Side-chain substitutions in a minibinder against the terminase small subunit

The target is the terminase small subunit.

Target sequence: MSEETHPGEVQTSVGTPDYMGKARELADSYPQLLARKQELKRQIDESHAWFYTRDEVIYKLSQGAHEQGERVKTSGTSNPVERTVLNCDKVLASMNREIQKRREEELITPYCRVCEKIELFEIGLRSLRGRTQLVARQLFVQRKAIPTVEDDAGKPLGRKTVEAERERALTGIAQTLERLEA

Starting binder: SKKIKKLKRLIRYFPDLSEETQDDYLFNILATFEASAEEVKELIKYFEKFGDDAKRIRSFLARYVKKVEENE

This is the structural model for those sequences.
């Protein structure tokens, strides 16, 4: 099947959203969205190593206070260790703020966008009924080839029937996307 | 507001992450945005429509509000 998308039309902001185009894009990309979600989840779980720990901040502040002790006038706490402890949470939060912004941009925001697309598609899929949902799950989730798609009794469906159910499924999903945006 | 809309997006899908990641990231995000008790209560209300899927997020947000109000 050589039906082609119109990427330029999907990217224009000329007014009426193309919900049918969005539904096709989600259905076509669903396995890739699932895989990307898992990879981003792994990277997010591993990103704990990007952040400073409390011990690292205490150590760093102790080194800074030692190197700068000659020039520092006290403001009420003269013991370098006491000053280090009292400042730790503030400095920790400040240092980790920039790291959290980076993680948000590189990992969390992309993860949320992928999850949103998956959720929209799955809501649309669950809204389908009967044979339409059965065929949609085989085509879009299980990625079965059209000749291998079966009815609820396990018998192969005809090609024209599967193609009709595919289009009915995409229309139902598109209607769901439109409803959720309103 | 833009802050609340961004917070909703950033935390909506955290239930799919490990529980350790959820707690750590939720705290860091709310602290980074300096979320007020009122803003976090609005987030709790928003997540009511997701039922059991967002139960852990709502529980975390409620504890966060309690801590913020206790520091006042």
């Amino acid at each position: 099947m050589s039906e082609e998308t119109h990427p330029g039309e999907v990217q224009t902001s000329v007014g009426t959203p193309d919900y049918m185009g969005k539904a096709r894009e989600l259905a076509d990309s669903y396995p890739q969205l699932l895989a990307r979600k898992q990879e981003l989840k792994r990277q997010i779980d591993e990103s704990h190593a990007w952040f400073y720990t409390r011990d690292e901040v205490i150590y760093k502040l102790s080194q800074g206070a030692h190197e700068q002790g000659e020039r520092v006038k006290t403001s009420g706490t003269s013991n370098p260790v006491e000053r280090t402890v009292l400042n730790c949470d503030k400095v920790l939060a400040s240092m980790n703020r920039e790291i959290q912004k980076r993680r948000e941009e590189e990992l969390i925001t992309p993860y949320c966008r992928v999850c949103e697309k998956i959720e929209l598609f799955e809501i649309g899929l669950r809204s389908l009924r009967g044979r339409t949902q059965l065929v949609a799950r085989q085509l879009f989730v299980q990625r079965k080839a059209i000749p291998t798609v079966e009815d609820d009794a396990g018998k192969p469906l005809g090609r024209k029937t599967v193609e009709a159910e595919r289009e009915r499924a995409l229309t139902g999903i598109a209607q769901t996307l439109e409803r959720l945006e309103a | 507001s833009k802050k609340i809309k961004k917070l909703k997006r950033l935390i909506r899908y955290f239930p799919d992450l490990s529980e350790e990641t959820q707690d750590d990231y939720l705290f860091n995000i709310l602290a980074t945005f300096e979320a007020s008790a009122e803003e976090v209560k609005e987030l709790i209300k928003y997540f009511e429509k997701f039922g059991d899927d967002a139960k852990r997020i709502r529980s975390f947000l409620a504890r966060y509000v309690k801590k913020v109000e206790e520091n006042e």

All structures and binding effects here are computed, and confirming them would take experiments.

Problem 1. The starting binder is the first incumbent, or best design so far. Its Arg9 forms a salt bridge with target Glu116, near target Arg113. Its Asp16 pairs with target Lys37 and makes a backbone hydrogen bond with target Lys41. Do Arg9→Tyr and Asp16→Val together weaken binding?

Solution. Yes, predicted binding weakens, and the incumbent stays. The variant cannot be placed reliably on the target. Removing two salt bridges is a plausible cause, but neither substitution can be blamed individually.

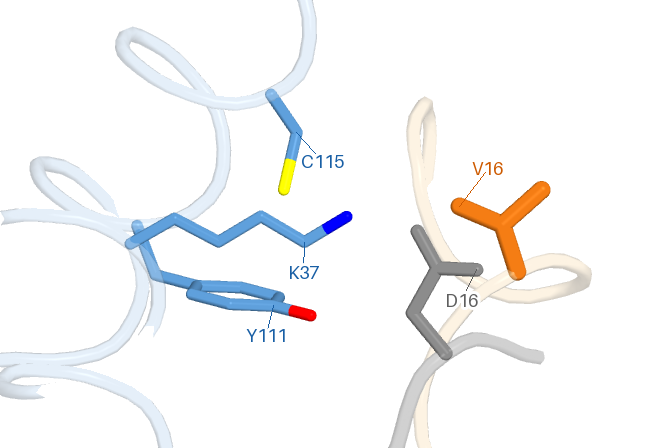
Asp16→Val overlaid on the earlier pose, with the old side chain gray, the new one orange, and target Lys37, Tyr111 and Cys115 blue. Here and below, any dashes link polar atoms that lie close in one sampled model; the description keeps to bonds found in a majority of the models.

Problem 2. Binder Tyr25, in helix 2, rests against target Arg103 and Ile108. If we introduce Tyr25→Gln, does binding go down?

Solution. No, predicted binding goes up, and this becomes the incumbent. Glutamine keeps both contacts, while binder Asp24 gains a salt bridge to target Arg103. Perhaps the site accommodates a flexible amide more easily than tyrosine's rigidly held hydroxyl.

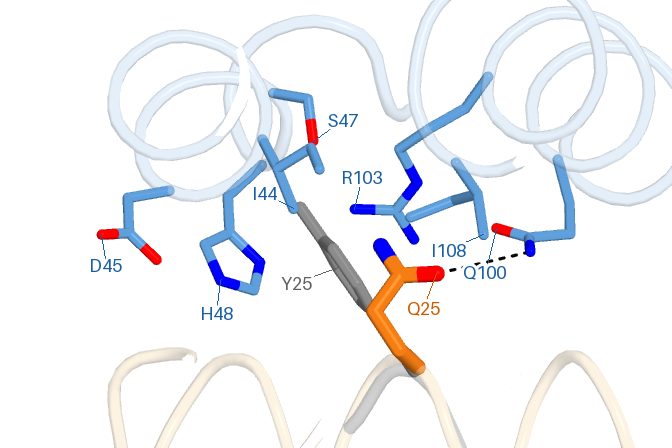
Tyr25→Gln among target residues including Arg103 and Ile108.

Problem 3. Binder Arg12, in helix 1, forms a salt bridge with target Glu119. True or false: with Arg12→Lys, the design binds less well than the incumbent.

Solution. True, it is predicted to bind less well, so arginine stays. Lysine keeps the bridge, although binder Asp24 loses its packing against target Glu119's distant neighbor in the site, His48. Arginine's broader charged group may grip the carboxylate better, but the contacts do not settle this.

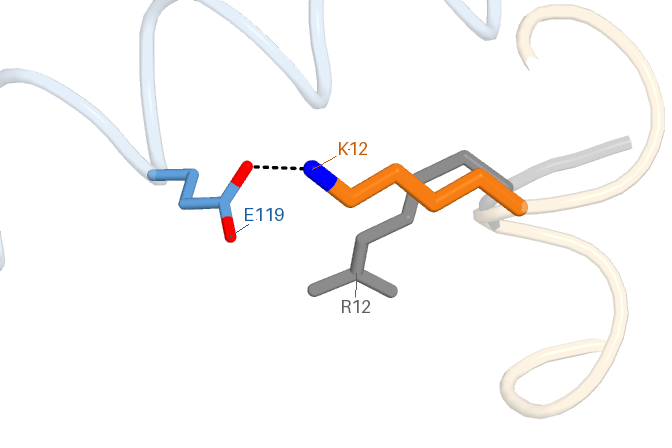
Arg12→Lys beside target Glu119.

Problem 4. Binder Tyr13, in helix 1, lies against target Tyr111, Cys112, Cys115, Glu116 and Glu119, hydrogen bonding to the last. Could Tyr13→Val boost affinity?

Solution. No, predicted affinity falls sharply, and tyrosine stays. No dependable bound arrangement emerges. Valine is probably too short to cover this patch, and its side chain cannot hydrogen bond.

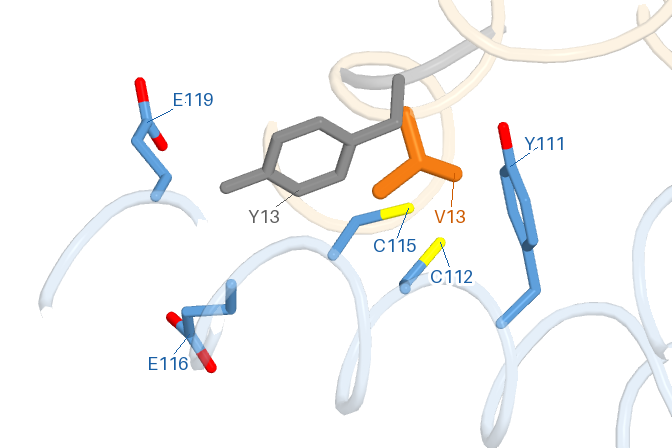
Tyr13→Val overlaid on the earlier pose, with target Tyr111, Cys112, Cys115, Glu116 and Glu119.

Problem 5. Binder Phe33, in helix 2, only grazes target Glu104. Rank Phe33→Tyr against the incumbent: which binds more strongly?

Solution. The variant is predicted to be stronger and becomes the incumbent. Tyr33 packs against target Glu104 and hydrogen bonds to it. The added hydroxyl, a good donor for a carboxylate, likely explains the gain.

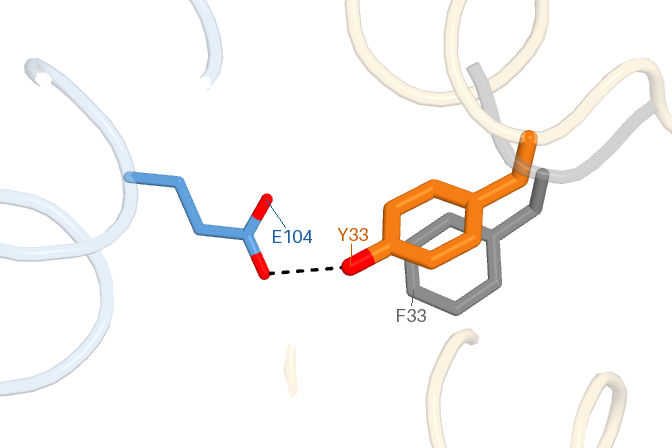
Phe33→Tyr beside target Glu104.

Problem 6. Binder Thr21, in helix 2, hydrogen bonds to target Asp45. Does Thr21→Arg weaken binding?

Solution. Yes, predicted binding weakens greatly, so threonine stays. The variant's position on the target is uncertain. Although arginine complements aspartate in charge, it may be too long for a space that suits threonine.

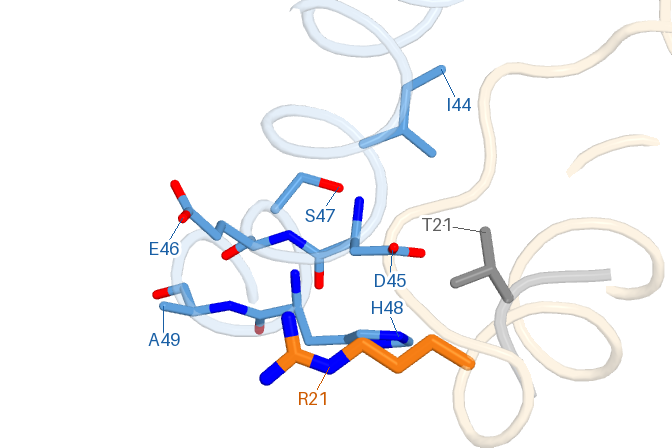
Thr21→Arg overlaid on the earlier pose, near target Ile44, Asp45 and His48.

Problem 7. Binder Asp24, in helix 2, forms a salt bridge with target Arg103. If we introduce Asp24→Val, does binding go down?

Solution. No, predicted binding holds about steady, and the incumbent remains. Valine gives up the bridge and leans on target His48, so one contact may offset the other.

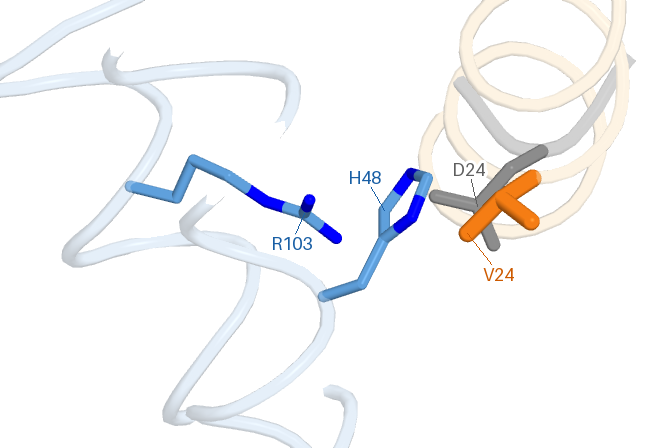
Asp24→Val with target His48 and Arg103.

Problem 8. Binder Asp24 therefore still pairs with target Arg103. True or false: with Asp24→Asn, the design no longer binds as well as the incumbent.

Solution. False, it is predicted to bind about as well, and the incumbent is kept. Asparagine hydrogen bonds to target Arg103. Together with the previous round, this suggests that the charge here is dispensable.

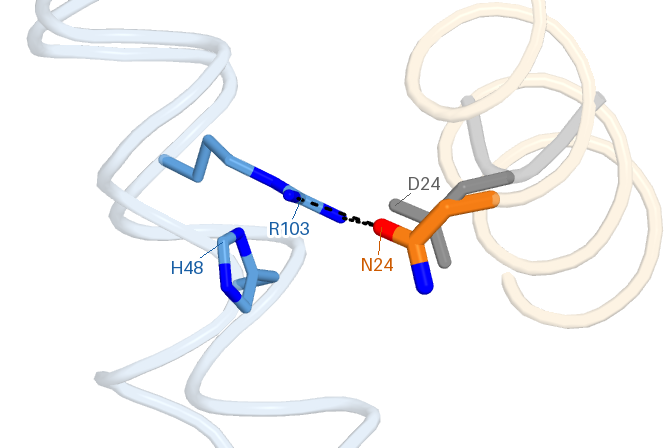
Asp24→Asn with target His48 and Arg103.

Problem 9. Binder Tyr13 covers its patch from target Tyr111 to Glu119, with a backbone hydrogen bond to the former and another hydrogen bond to the latter. Could Tyr13→His boost affinity?

Solution. No, computed affinity drops steeply, and tyrosine stays. Histidine touches only target Cys112 and Cys115, and binder Gln25 stops packing against target Arg103. Like valine, histidine apparently lacks the reach this position needs.

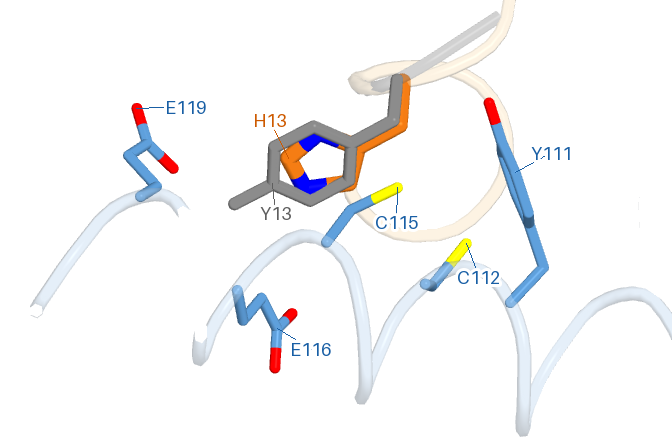
Tyr13→His with target Tyr111, Cys112, Cys115, Glu116 and Glu119.

Problem 10. Binder Tyr33 packs against target Glu104 and hydrogen bonds to it. Rank Tyr33→Gly against the incumbent: which binds more strongly?

Solution. The incumbent, by a wide predicted margin. Glycine makes no lasting target contact. Binder Leu10 also loses its packing against target Glu104, as does binder Tyr13 against target Tyr111 and Glu119. New contacts from binder Thr32 and Glu34 to target Gln100 and Arg97, respectively, do not compensate. The ring may help seat both binder helices.

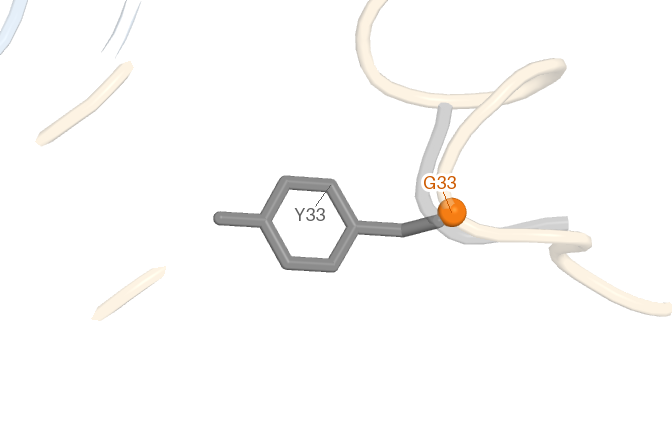
Tyr33→Gly, with the old binder overlaid on the new pose and no target residue close enough to draw.

Problem 11. Binder Arg12 pairs its charge with target Glu119. Does Arg12→Tyr weaken binding?

Solution. Yes, modelled binding weakens, and arginine stays. Tyr12 touches and hydrogen bonds to target Glu119, but binder Tyr13 loses its packing there and its contacts with target Tyr111. The new ring may disturb its neighbor as well as removing a useful charge.

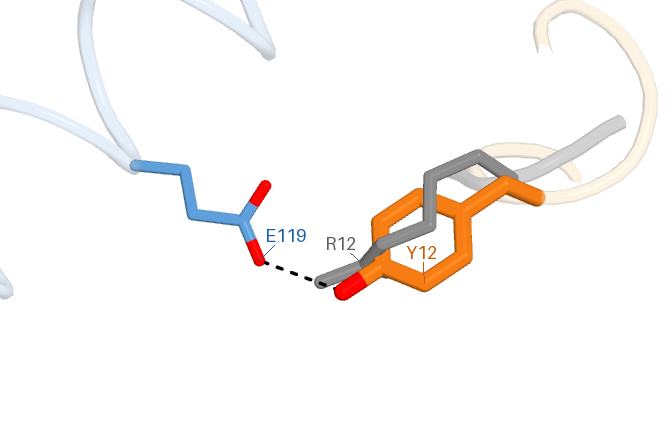
Arg12→Tyr beside target Glu119.

Problem 12. Binder Lys6, in helix 1, forms a salt bridge with target Glu104. If we introduce Lys6→Gly, does binding go down?

Solution. Yes, predicted binding drops heavily, so lysine stays. No convincing complex is modelled. Glycine removes the charge pair and tends to destabilize helices, and either effect could contribute.

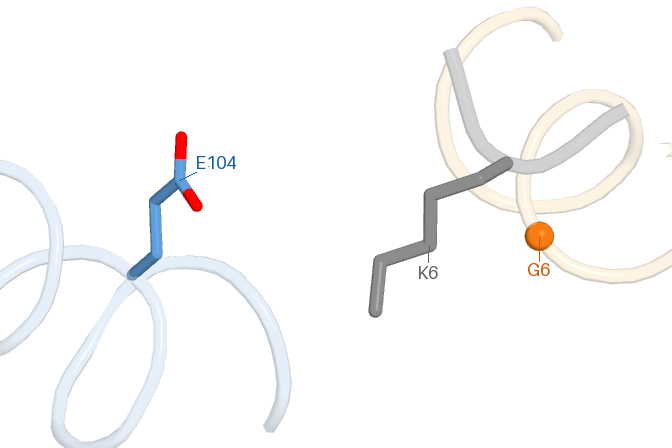
Lys6→Gly beside target Glu104.

Problem 13. Binder Leu17, in the loop between helices 1 and 2, touches target Lys41 and Tyr111, while binder Asp24 pairs with target Arg103. True or false: with Leu17→Phe and Asp24→Val, the design binds less well than the incumbent.

Solution. False, it is predicted to bind better, and both substitutions carry forward. Phe17 keeps leucine's contacts and adds target Ile44, while Val24 has no consistent partner. Binder Asp16 trades its bridge to target Lys37 for contacts with target Tyr111, and binder Ser18 gains a backbone hydrogen bond with target Asp45. Binder Tyr13 loses its backbone bond with target Tyr111 and its packing against target Glu116. Since Asp24→Val alone changes little in round 7, the larger nonpolar surface of Phe17 probably drives the gain.

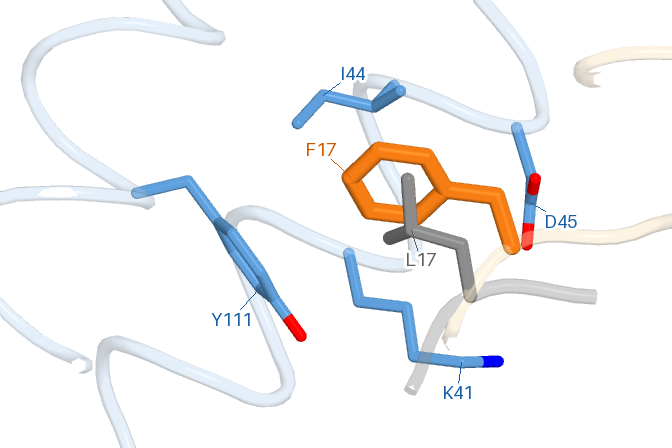
Leu17→Phe with target Lys41, Ile44, Asp45 and Tyr111.

Problem 14. Binder Gln25 now touches target Phe51 and hydrogen bonds to target Ser47, Arg103 and the Ile44 backbone. Could Gln25→Phe boost affinity?

Solution. Yes, expected affinity rises, and this becomes the incumbent. Phe25 nestles against target Phe51, Arg103 and Ile108. Binder Tyr13, Thr21 and Val24 gain packing against target Glu116, Ile44 and His48, respectively. Read alongside round 2, this suggests that the site welcomes a ring but accommodates tyrosine's hydroxyl poorly, although the surrounding design differs between the rounds.

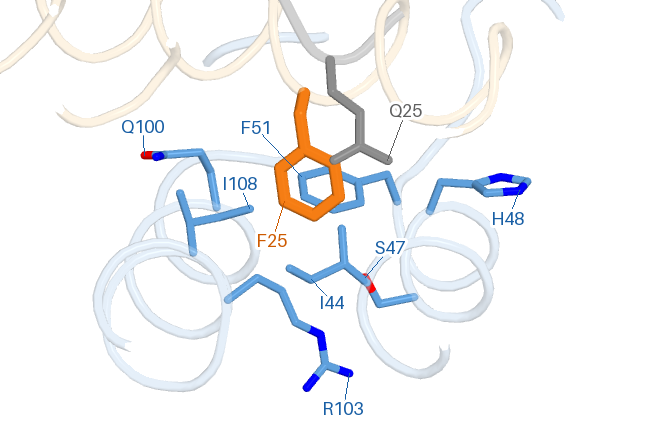
Gln25→Phe among target residues including Phe51, Arg103 and Ile108.

Problem 15. Binder Asn28, in helix 2, touches target Phe51, Asn96 and Gln100, hydrogen bonding to Asn96. Rank Asn28→Gly against the incumbent: which binds more strongly?

Solution. The incumbent is predicted to be far stronger and stays. Glycine merely brushes target Gln100, and binder Asp16, Thr21 and Val24 each lose packing. The missing amide and a more flexible helix probably loosen the wider interface.

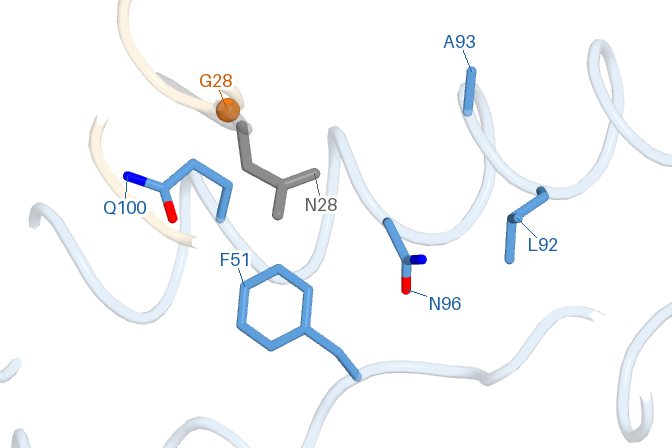
Asn28→Gly among target residues including Phe51, Asn96 and Gln100.

The best design comes from round 14 and is predicted to bind far better than the start. It carries Leu17→Phe, Asp24→Val, Tyr25→Phe (by way of glutamine) and Phe33→Tyr.

Final binder: SKKIKKLKRLIRYFPDFSEETQDVFLFNILATYEASAEEVKELIKYFEKFGDDAKRIRSFLARYVKKVEENE

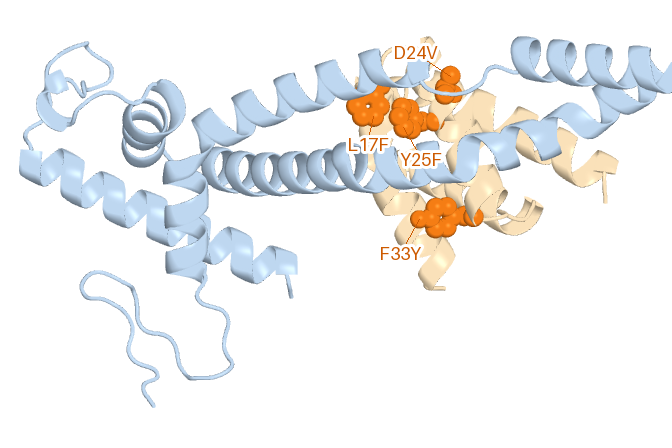
The final complex, with the target pale blue, the binder pale orange, and side chains that differ from the start as orange spheres.

On binder helix 1, the predictions favor positive charges facing target glutamates: Lys6 for Glu104, and Arg12, in preference to lysine or tyrosine, for Glu119. They also favor the reach of binder Tyr13 across the patch around target Cys112 and Cys115.

In the binder's loop and helix 2, they favor phenylalanine at 17, against target Lys41, Ile44 and Tyr111, and at 25, against target Phe51, Arg103 and Ile108. Binder Thr21, Asn28 and Tyr33 supply hydrogen bonds to target Asp45, Asn96 and Glu104, respectively, while position 24 tolerates aspartate, asparagine or valine. The predictions disfavor shrinking binder Tyr13, placing arginine at 21, using glycine at 6, 28 or 33, and combining Arg9→Tyr with Asp16→Val.